# Designing a minibinder for an Agaricales redoxin domain-containing protein

Target sequence: MESLTGCGAPGIGVPGAFTTPCNAHLPGYIENYDKFKEKGVNEIYVFAVNDAFVMKAWKEKLAPNGTPIHFIADDKGAFVGSIGLIFDASGLLGGPRSKRFAIVTDGDKAVSVAVEEAPPNVTVTGAEAVLATL

Starting binder sequence: PSSPSYRRFLRFILRPMRRLLARRVGVSADEVEERLDSIAERFIREYGDEDEIEIRINPDELADLVREVLQ

The two are predicted to dock like this:
Amino acid sequence: MESLTGCGAPGIGVPGAFTTPCNAHLPGYIENYDKFKEKGVNEIYVFAVNDAFVMKAWKEKLAPNGTPIHFIADDKGAFVGSIGLIFDASGLLGGPRSKRFAIVTDGDKAVSVAVEEAPPNVTVTGAEAVLATL
Amino acid sequence: PSSPSYRRFLRFILRPMRRLLARRVGVSADEVEERLDSIAERFIREYGDEDEIEIRINPDELADLVREVLQ
Repeated sequence: MESLTGCGAPGIGVPGAFTTPCNAHLPGYIENYDKFKEKGVNEIYVFAVNDAFVMKAWKEKLAPNGTPIHFIADDKGAFVGSIGLIFDASGLLGGPRSKRFAIVTDGDKAVSVAVEEAPPNVTVTGAEAVLATL
Repeated sequence: PSSPSYRRFLRFILRPMRRLLARRVGVSADEVEERLDSIAERFIREYGDEDEIEIRINPDELADLVREVLQ
């Protein structure tokens, strides 16, 4: 039974499934999932402005043996746009995309927010950086 | 879903979307916020525990749930 008194659940936003920076971003979370659980993190969620078929295929590529991490298709950008973390990636990715972010929640409240200054960079949103803040 | 984490997660998604949903339904954002628990419960009842990965955030379906809850 997941503890309700833990740190909650990181929500990880990425600009696009299958892109080189996003492929490099997620393995740290997959590999360190147990360490997040030790810190009281109950769930990890990944968001992208990609359709559900792409997100399913991307999860299988990154974790062919499975992962408890949830991959969520925000294909219209409705959620990431509502939190103000969408950017115009028309030139590179053909439309609006999620900024790279990591939000740690406690219940339905955000308790920390990290956003990459440049979307291709994985620094403050990396698994080790987020683990260090827990 | 069967877990409190999923229910709280749905609220986390729904709360920042309250203004978008309110606009689509023709109600105030406060009315949506007051009903977040009811909307999340209706979502779970209609779509079940679909933690299989392919959670799609569909604002049209969410707006329909809001309309049903406000009936």

All structures and outcomes here are predictions from models, and none has been checked by experiment.

## Trial 1

Problem: Binder F9 touches target Y45, F47 and I72, I13 touches target F47 and F79, and E54 meets target K56. What do the replacements F9W, I13K and E54M do?

Solution: The modelled interaction gets much weaker, with no reliable placement of the binder. A charged lysine probably suits the aromatic patch poorly, though the effects cannot be separated.

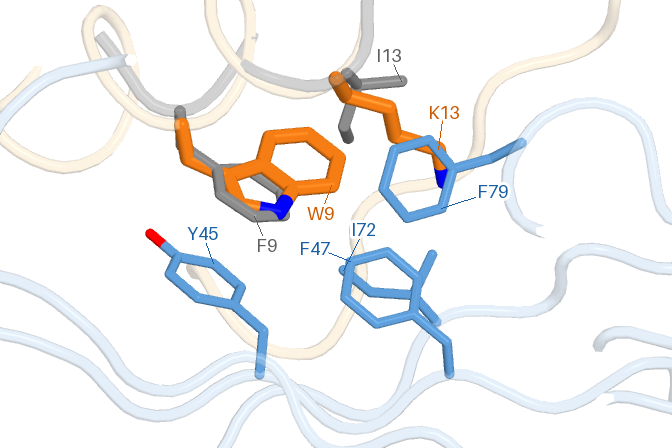
F9W and I13K overlaid on the parent's pose near target Y45, F47, I72 and F79, with old side chains gray, new ones orange and target residues blue. Only one of the repeated predictions is pictured each time, with dashes for its possible hydrogen bonds; some don't hold up in repeat predictions, and the text doesn't count them.

## Trial 2

Problem: Binder F12 rests on target F79, I103, T105 and D108, P16 on target F79, S82 and I83, and I57 on target F47, I72, D74 and F79. How do F9W, F12N, P16A and I57R fare?

Solution: They are predicted to be severely damaging, leaving the binding geometry uncertain. Polar side chains at 12 and 57 likely undermine hydrophobic packing.

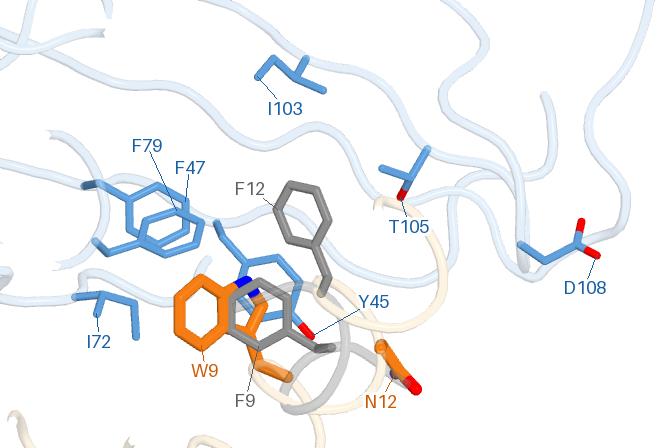
F9W and F12N beside target Y45, F47, F79 and I103.

## Trial 3

Problem: Binder R8 touches target L4 and G107, while M17 and F12 share target F79. What follows from R8Q, F12G and M17N?

Solution: A far weaker binder is expected, and no convincing complex forms. Losing the ring and the methionine plausibly strips nonpolar cover from target F79.

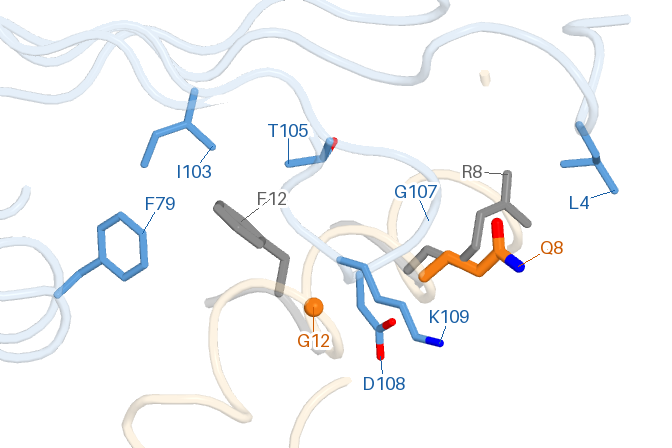
F12G and R8Q overlaid on the parent's pose near target L4, F79, I103 and G107.

## Trial 4

Problem: Binder R8, F9 and F12 run along one helix face, reaching target G107, F47 and F79 respectively. What about R8V, F9L and F12R?

Solution: This variant is predicted to bind more weakly. Binder V8 makes no lasting contact, and L9 keeps only target Y45. R12 hydrogen-bonds to the target G107 backbone, apparently a poor exchange for the ring's packing.

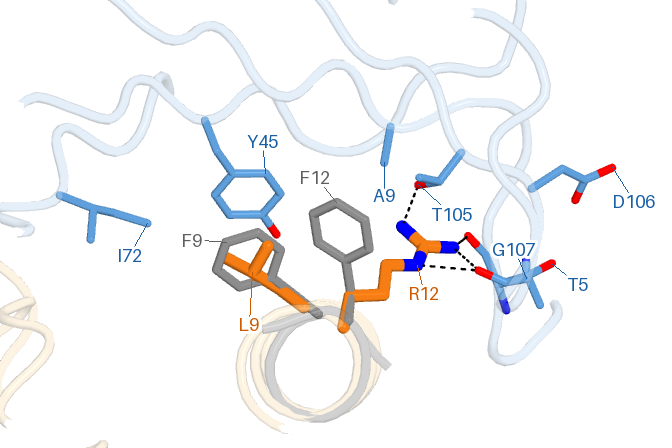
F12R and F9L near target Y45, I72, T105 and G107.

## Trial 5

Problem: Binder R56 forms a salt bridge with target D75, while F12, I13 and I57 surround target F79. How does the parent respond to F12N, I13F, R56I and I57K?

Solution: The modelled interaction weakens sharply, and the binder's position becomes unclear. As in trial 2, polar groups at 12 and 57 are likely culprits.

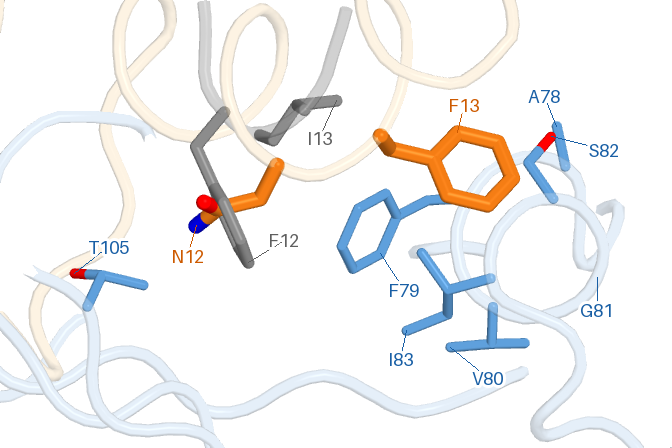
I13F and F12N overlaid on the parent's pose near target F79, I83 and T105.

## Trial 6

Problem: Binder F9 contacts target Y45, F12 contacts target I103, and M17 contacts target A78 and F79. What do F9W, F12K and M17T bring?

Solution: Much weaker binding is predicted, without a trustworthy arrangement. Lysine and threonine probably cover the hydrophobic surface poorly.

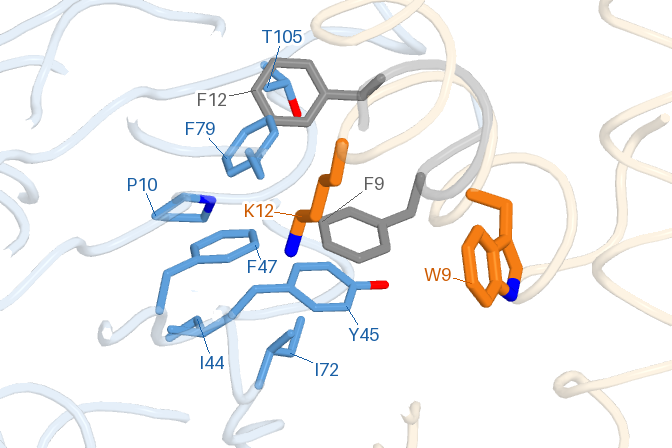
F12K and F9W overlaid on the parent's pose near target Y45, F47 and F79.

## Trial 7

Problem: Binder R8 touches target L4 and G107, R11 pairs with target D108, and I53 grazes target I72. What is the effect of R8A, R11F and I53M?

Solution: The combination is predicted to be damaging. Binder A8 retains target G107, while M53 makes no consistent contact. F11 touches target D108 but cannot form the salt bridge, which may explain the decline.

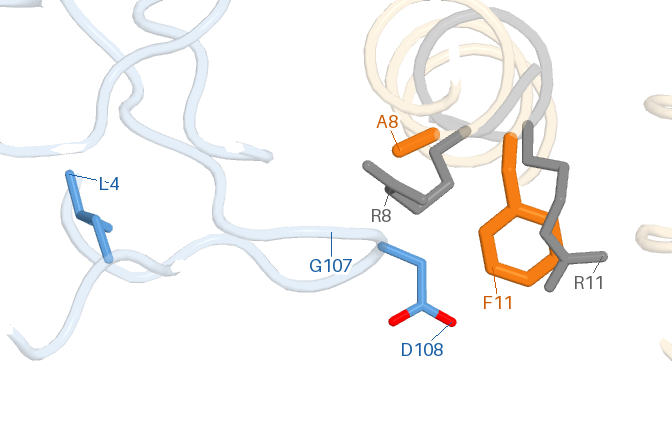
R8A and R11F beside target L4, G107 and D108.

## Trial 8

Problem: Binder R11 and R56 pair with target D108 and D75, I13 meets target F47 and F79, and E54 meets target K56. How do R11H, I13V, E54Q and R56H compare?

Solution: A weaker binder is expected. Binder V13 keeps its aromatic partners, but Q54 only brushes the target, and neither histidine keeps a salt bridge. Lost charge pairing may contribute.

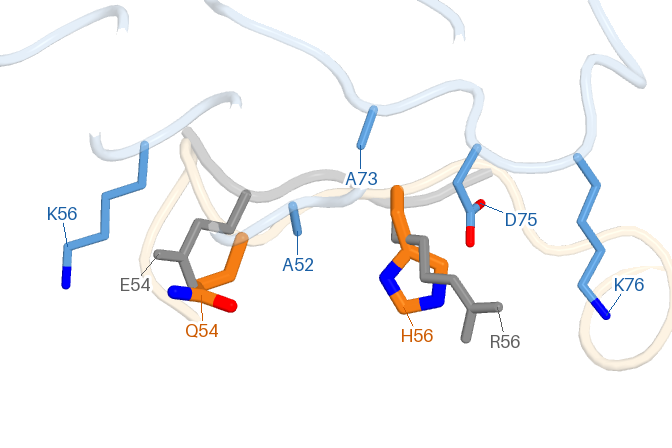
E54Q and R56H near target A52, K56, A73 and D75.

## Trial 9

Problem: Binder F9, I13 and I57 all touch target F47. What happens with F9W, I13W and I57L?

Solution: The modelled interaction gets weaker. Binder W9 keeps the old partners, and L57 keeps most. W13 extends to target I103 and T105, while binder F12 loses target F79 and I103, suggesting that the tryptophan crowds it out.

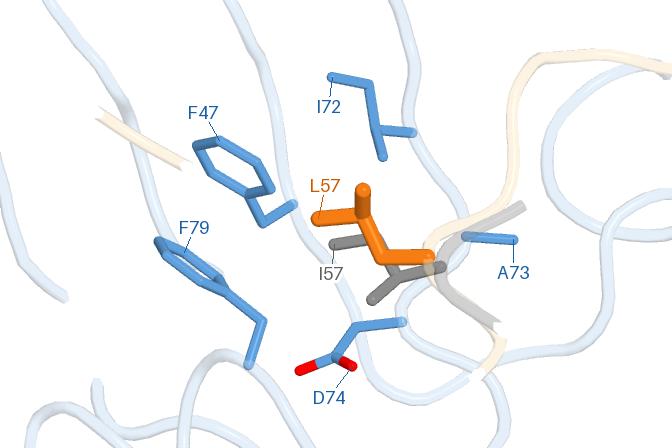
I57L among target F47, I72, A73, D74 and F79.

## Trial 10

Problem: Binder R8 touches target L4 and G107, F9 and P16 flank the target's aromatic patch, and R56 pairs with target D75 near target K76. What comes of R8A, F9M, P16A and R56L?

Solution: The variant is predicted to bind more tightly and becomes the parent, carrying all four replacements forward. Binder A8, M9 and A16 keep only target G107, Y45 and F79 respectively. L56 lies against target A73 and D75, and binder R15 gains a hydrogen bond to the target D108 backbone. Removing a helix-straining proline or the repulsion from target K76 could help, but neither is isolated.

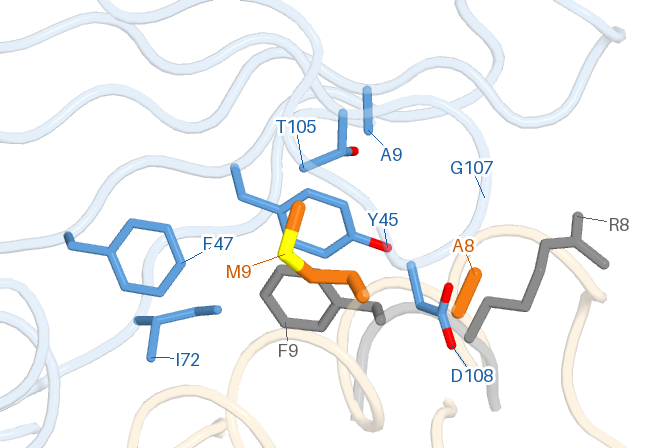
F9M and R8A near target Y45, F47, I72 and G107.

## Trial 11

Problem: Binder A8 touches target G107, F12 nestles by target F79 and I103, E54 meets target K56, and D51 has no stable partner. What do A8F, F12Y, D51Q and E54Y change?

Solution: They are predicted to be damaging. Binder F8 adds target C7 and D108, Y12 keeps the ring's contacts, and Q51 stays unengaged. Y54 loses target K56, so a missing charge attraction may outweigh the added packing.

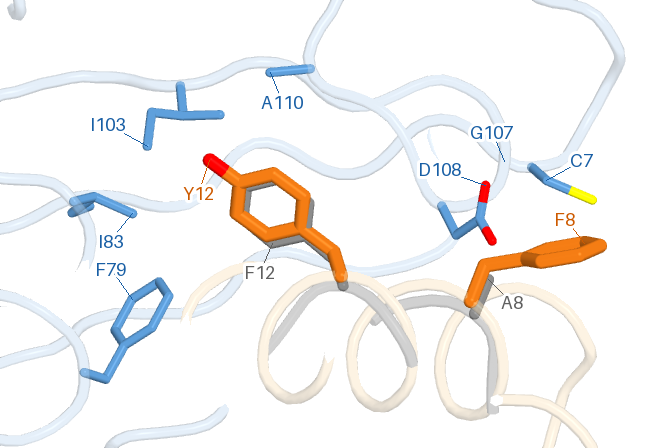
F12Y and A8F near target C7, F79, I103 and D108.

## Trial 12

Problem: Binder M9 touches target Y45, R11 pairs with target D108, and I13 spans target F47 and F79. How do M9F, R11M and I13F perform?

Solution: A much weaker binder is expected. Binder F9 gains contacts, but M11 loses the salt bridge and F13 loses target F47. Those losses are plausible causes, though they do not clearly explain so large a drop.

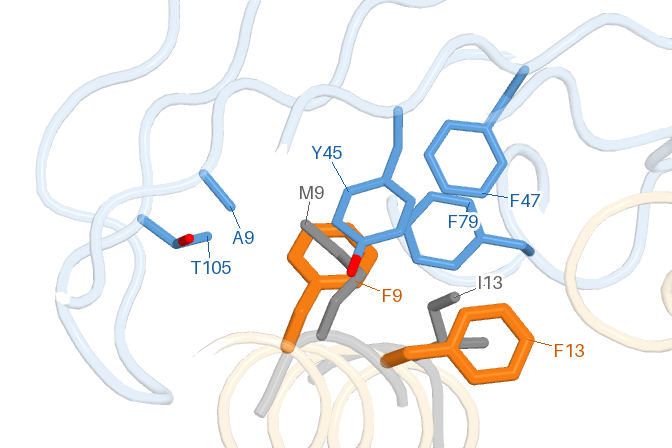
M9F and I13F beside target Y45, F47 and F79.

## Trial 13

Problem: Binder F12 contacts target I103 and its neighbors, while E54, I55 and L56 touch target K56, I72 and D75 respectively. What results from F12Y, E54A, I55K and L56K?

Solution: The modelled interaction gets far weaker. Binder Y12 loses target I103 and A110, and A54 loses target K56. K55 keeps its backbone hydrogen bond to target A73 but leaves target I72. A new salt bridge from binder K56 to target D75 apparently cannot compensate.

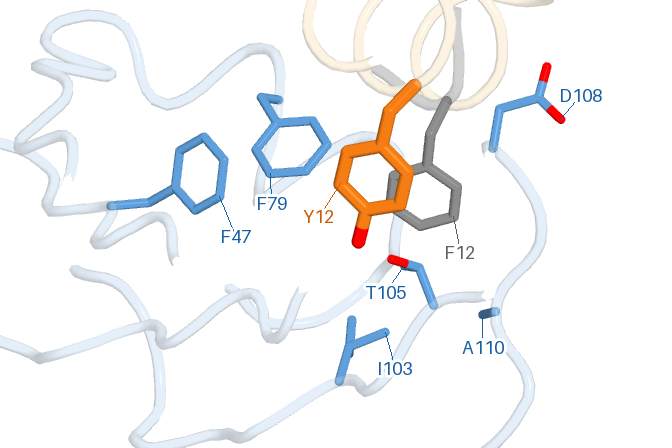
F12Y near target F79, I103, T105 and D108.

## Trial 14

Problem: Binder P4 skims target C7, E54 touches target K56, and L56 touches target A73 and D75. Where do P4A, E54D and L56R lead?

Solution: They are predicted to be tolerated, with essentially no change, so the parent stays. Binder A4 lacks a lasting contact, D54 pairs with target K59 and hydrogen-bonds to target H70 and F71, and R56 pairs with target D75. These gains may offset lost contacts, including binder S3's hydrogen bond to target E43.

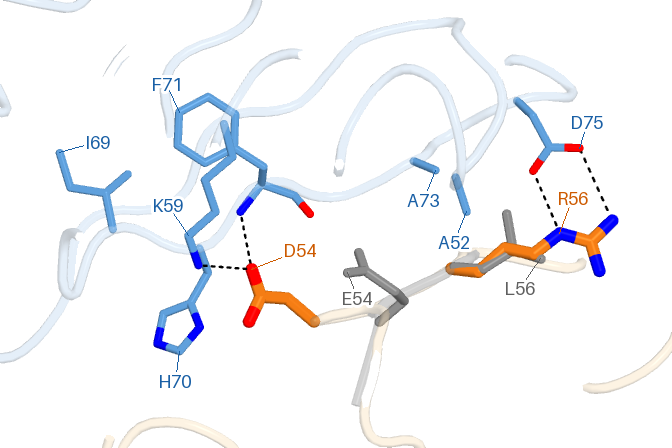
E54D and L56R near target K59, H70, F71 and D75.

## Trial 15

Problem: Binder P4 and S5 lie by target C7 and E43, R11 pairs with target D108, and F12 touches target F79 and I103. What do P4Y, S5R, R11E and F12Y do?

Solution: Weaker binding is predicted, and the binder shifts. Its R5 pairs with target E43 and Y12 moves toward target Y45 and F47, while Y4 and E11 find no stable partner. Repulsion between binder E11 and target D108 may drive the movement.

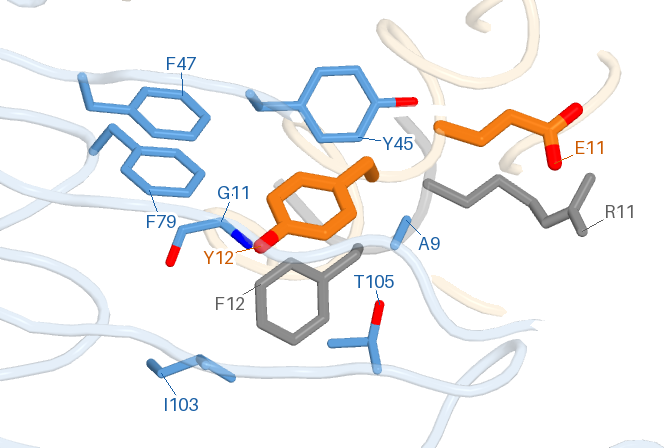
F12Y and R11E near target G11, Y45, F47 and F79.

## Trial 16

Problem: Binder S3 hydrogen-bonds to target E43, A8 touches target G107, and I55 rests on target I72. How do S3N, A8V and I55V fare?

Solution: The modelled interaction gets weaker. Each new residue keeps its partners, but binder R15 loses its hydrogen bond to the target D108 backbone. The contacts offer little further explanation.

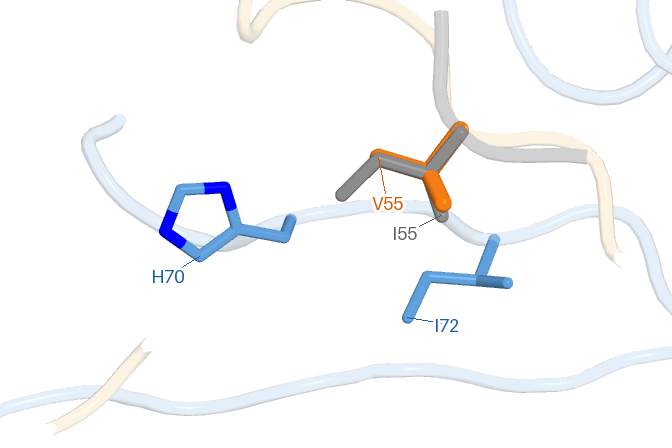
I55V beside target H70 and I72.

## Trial 17

Problem: Binder I53 and N58 have no consistent partners, while I57 touches target F47, I72, D74 and F79. What about I53G, I57L and N58H?

Solution: These replacements are predicted to be advantageous, and all are kept. Binder G53 remains unengaged, and L57 holds the hydrophobic contacts and the backbone hydrogen bond to target A73. H58 hydrogen-bonds to target D75 and touches target K76, while binder E50 reaches target H70. The histidine plausibly helps, though it is not tried alone.

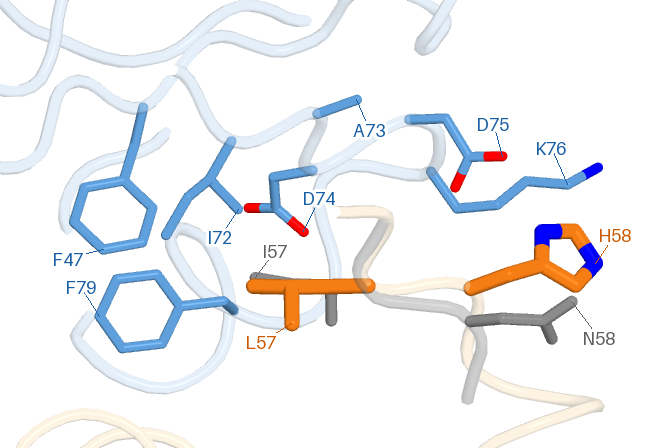
I57L and N58H near target F47, I72, D75, K76 and F79.

## The overall best design

The trial 17 design carries R8A, F9M, P16A, I53G, R56L, I57L and N58H. It has a confidently modelled interface and is predicted to bind much more tightly than the start.

Final binder sequence: PSSPSYRAMLRFILRAMRRLLARRVGVSADEVEERLDSIAERFIREYGDEDEGEILLHPDELADLVREVLQ

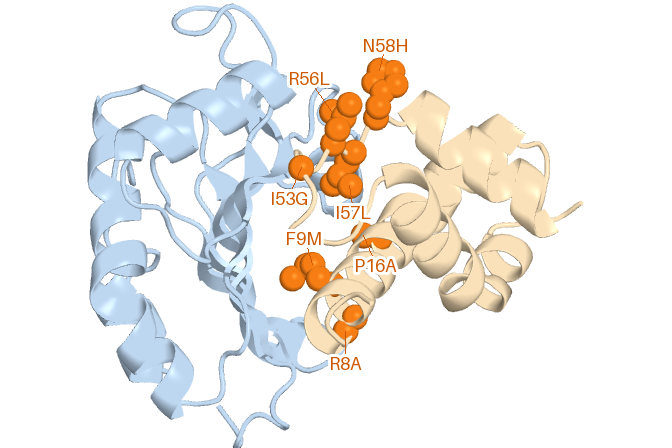
The whole final complex, with the target pale blue, the binder pale orange and side chains that differ from the start as orange spheres.

## What this target wants

The predictions favor hydrophobic cover for target F47, I72, F79 and I103, supplied by binder F12, I13, M17, I55 and leucine or isoleucine at 57. Binder residues 55 and 57 also hydrogen-bond through their backbones to target A73.

Around this core, they favor binder R11 and R15 facing target D108, an acid at binder 54 near target K56 or K59, and binder H58 beside target D75. Alanine at binder 8 and 16 and methionine at 9 fit, while 56 accommodates leucine or arginine.

They argue against polar or charged side chains in the core, large aromatics at binder 13, and giving up F12 or R11, even for tyrosine at 12. Because replacements always come in groups, each preference is an inference.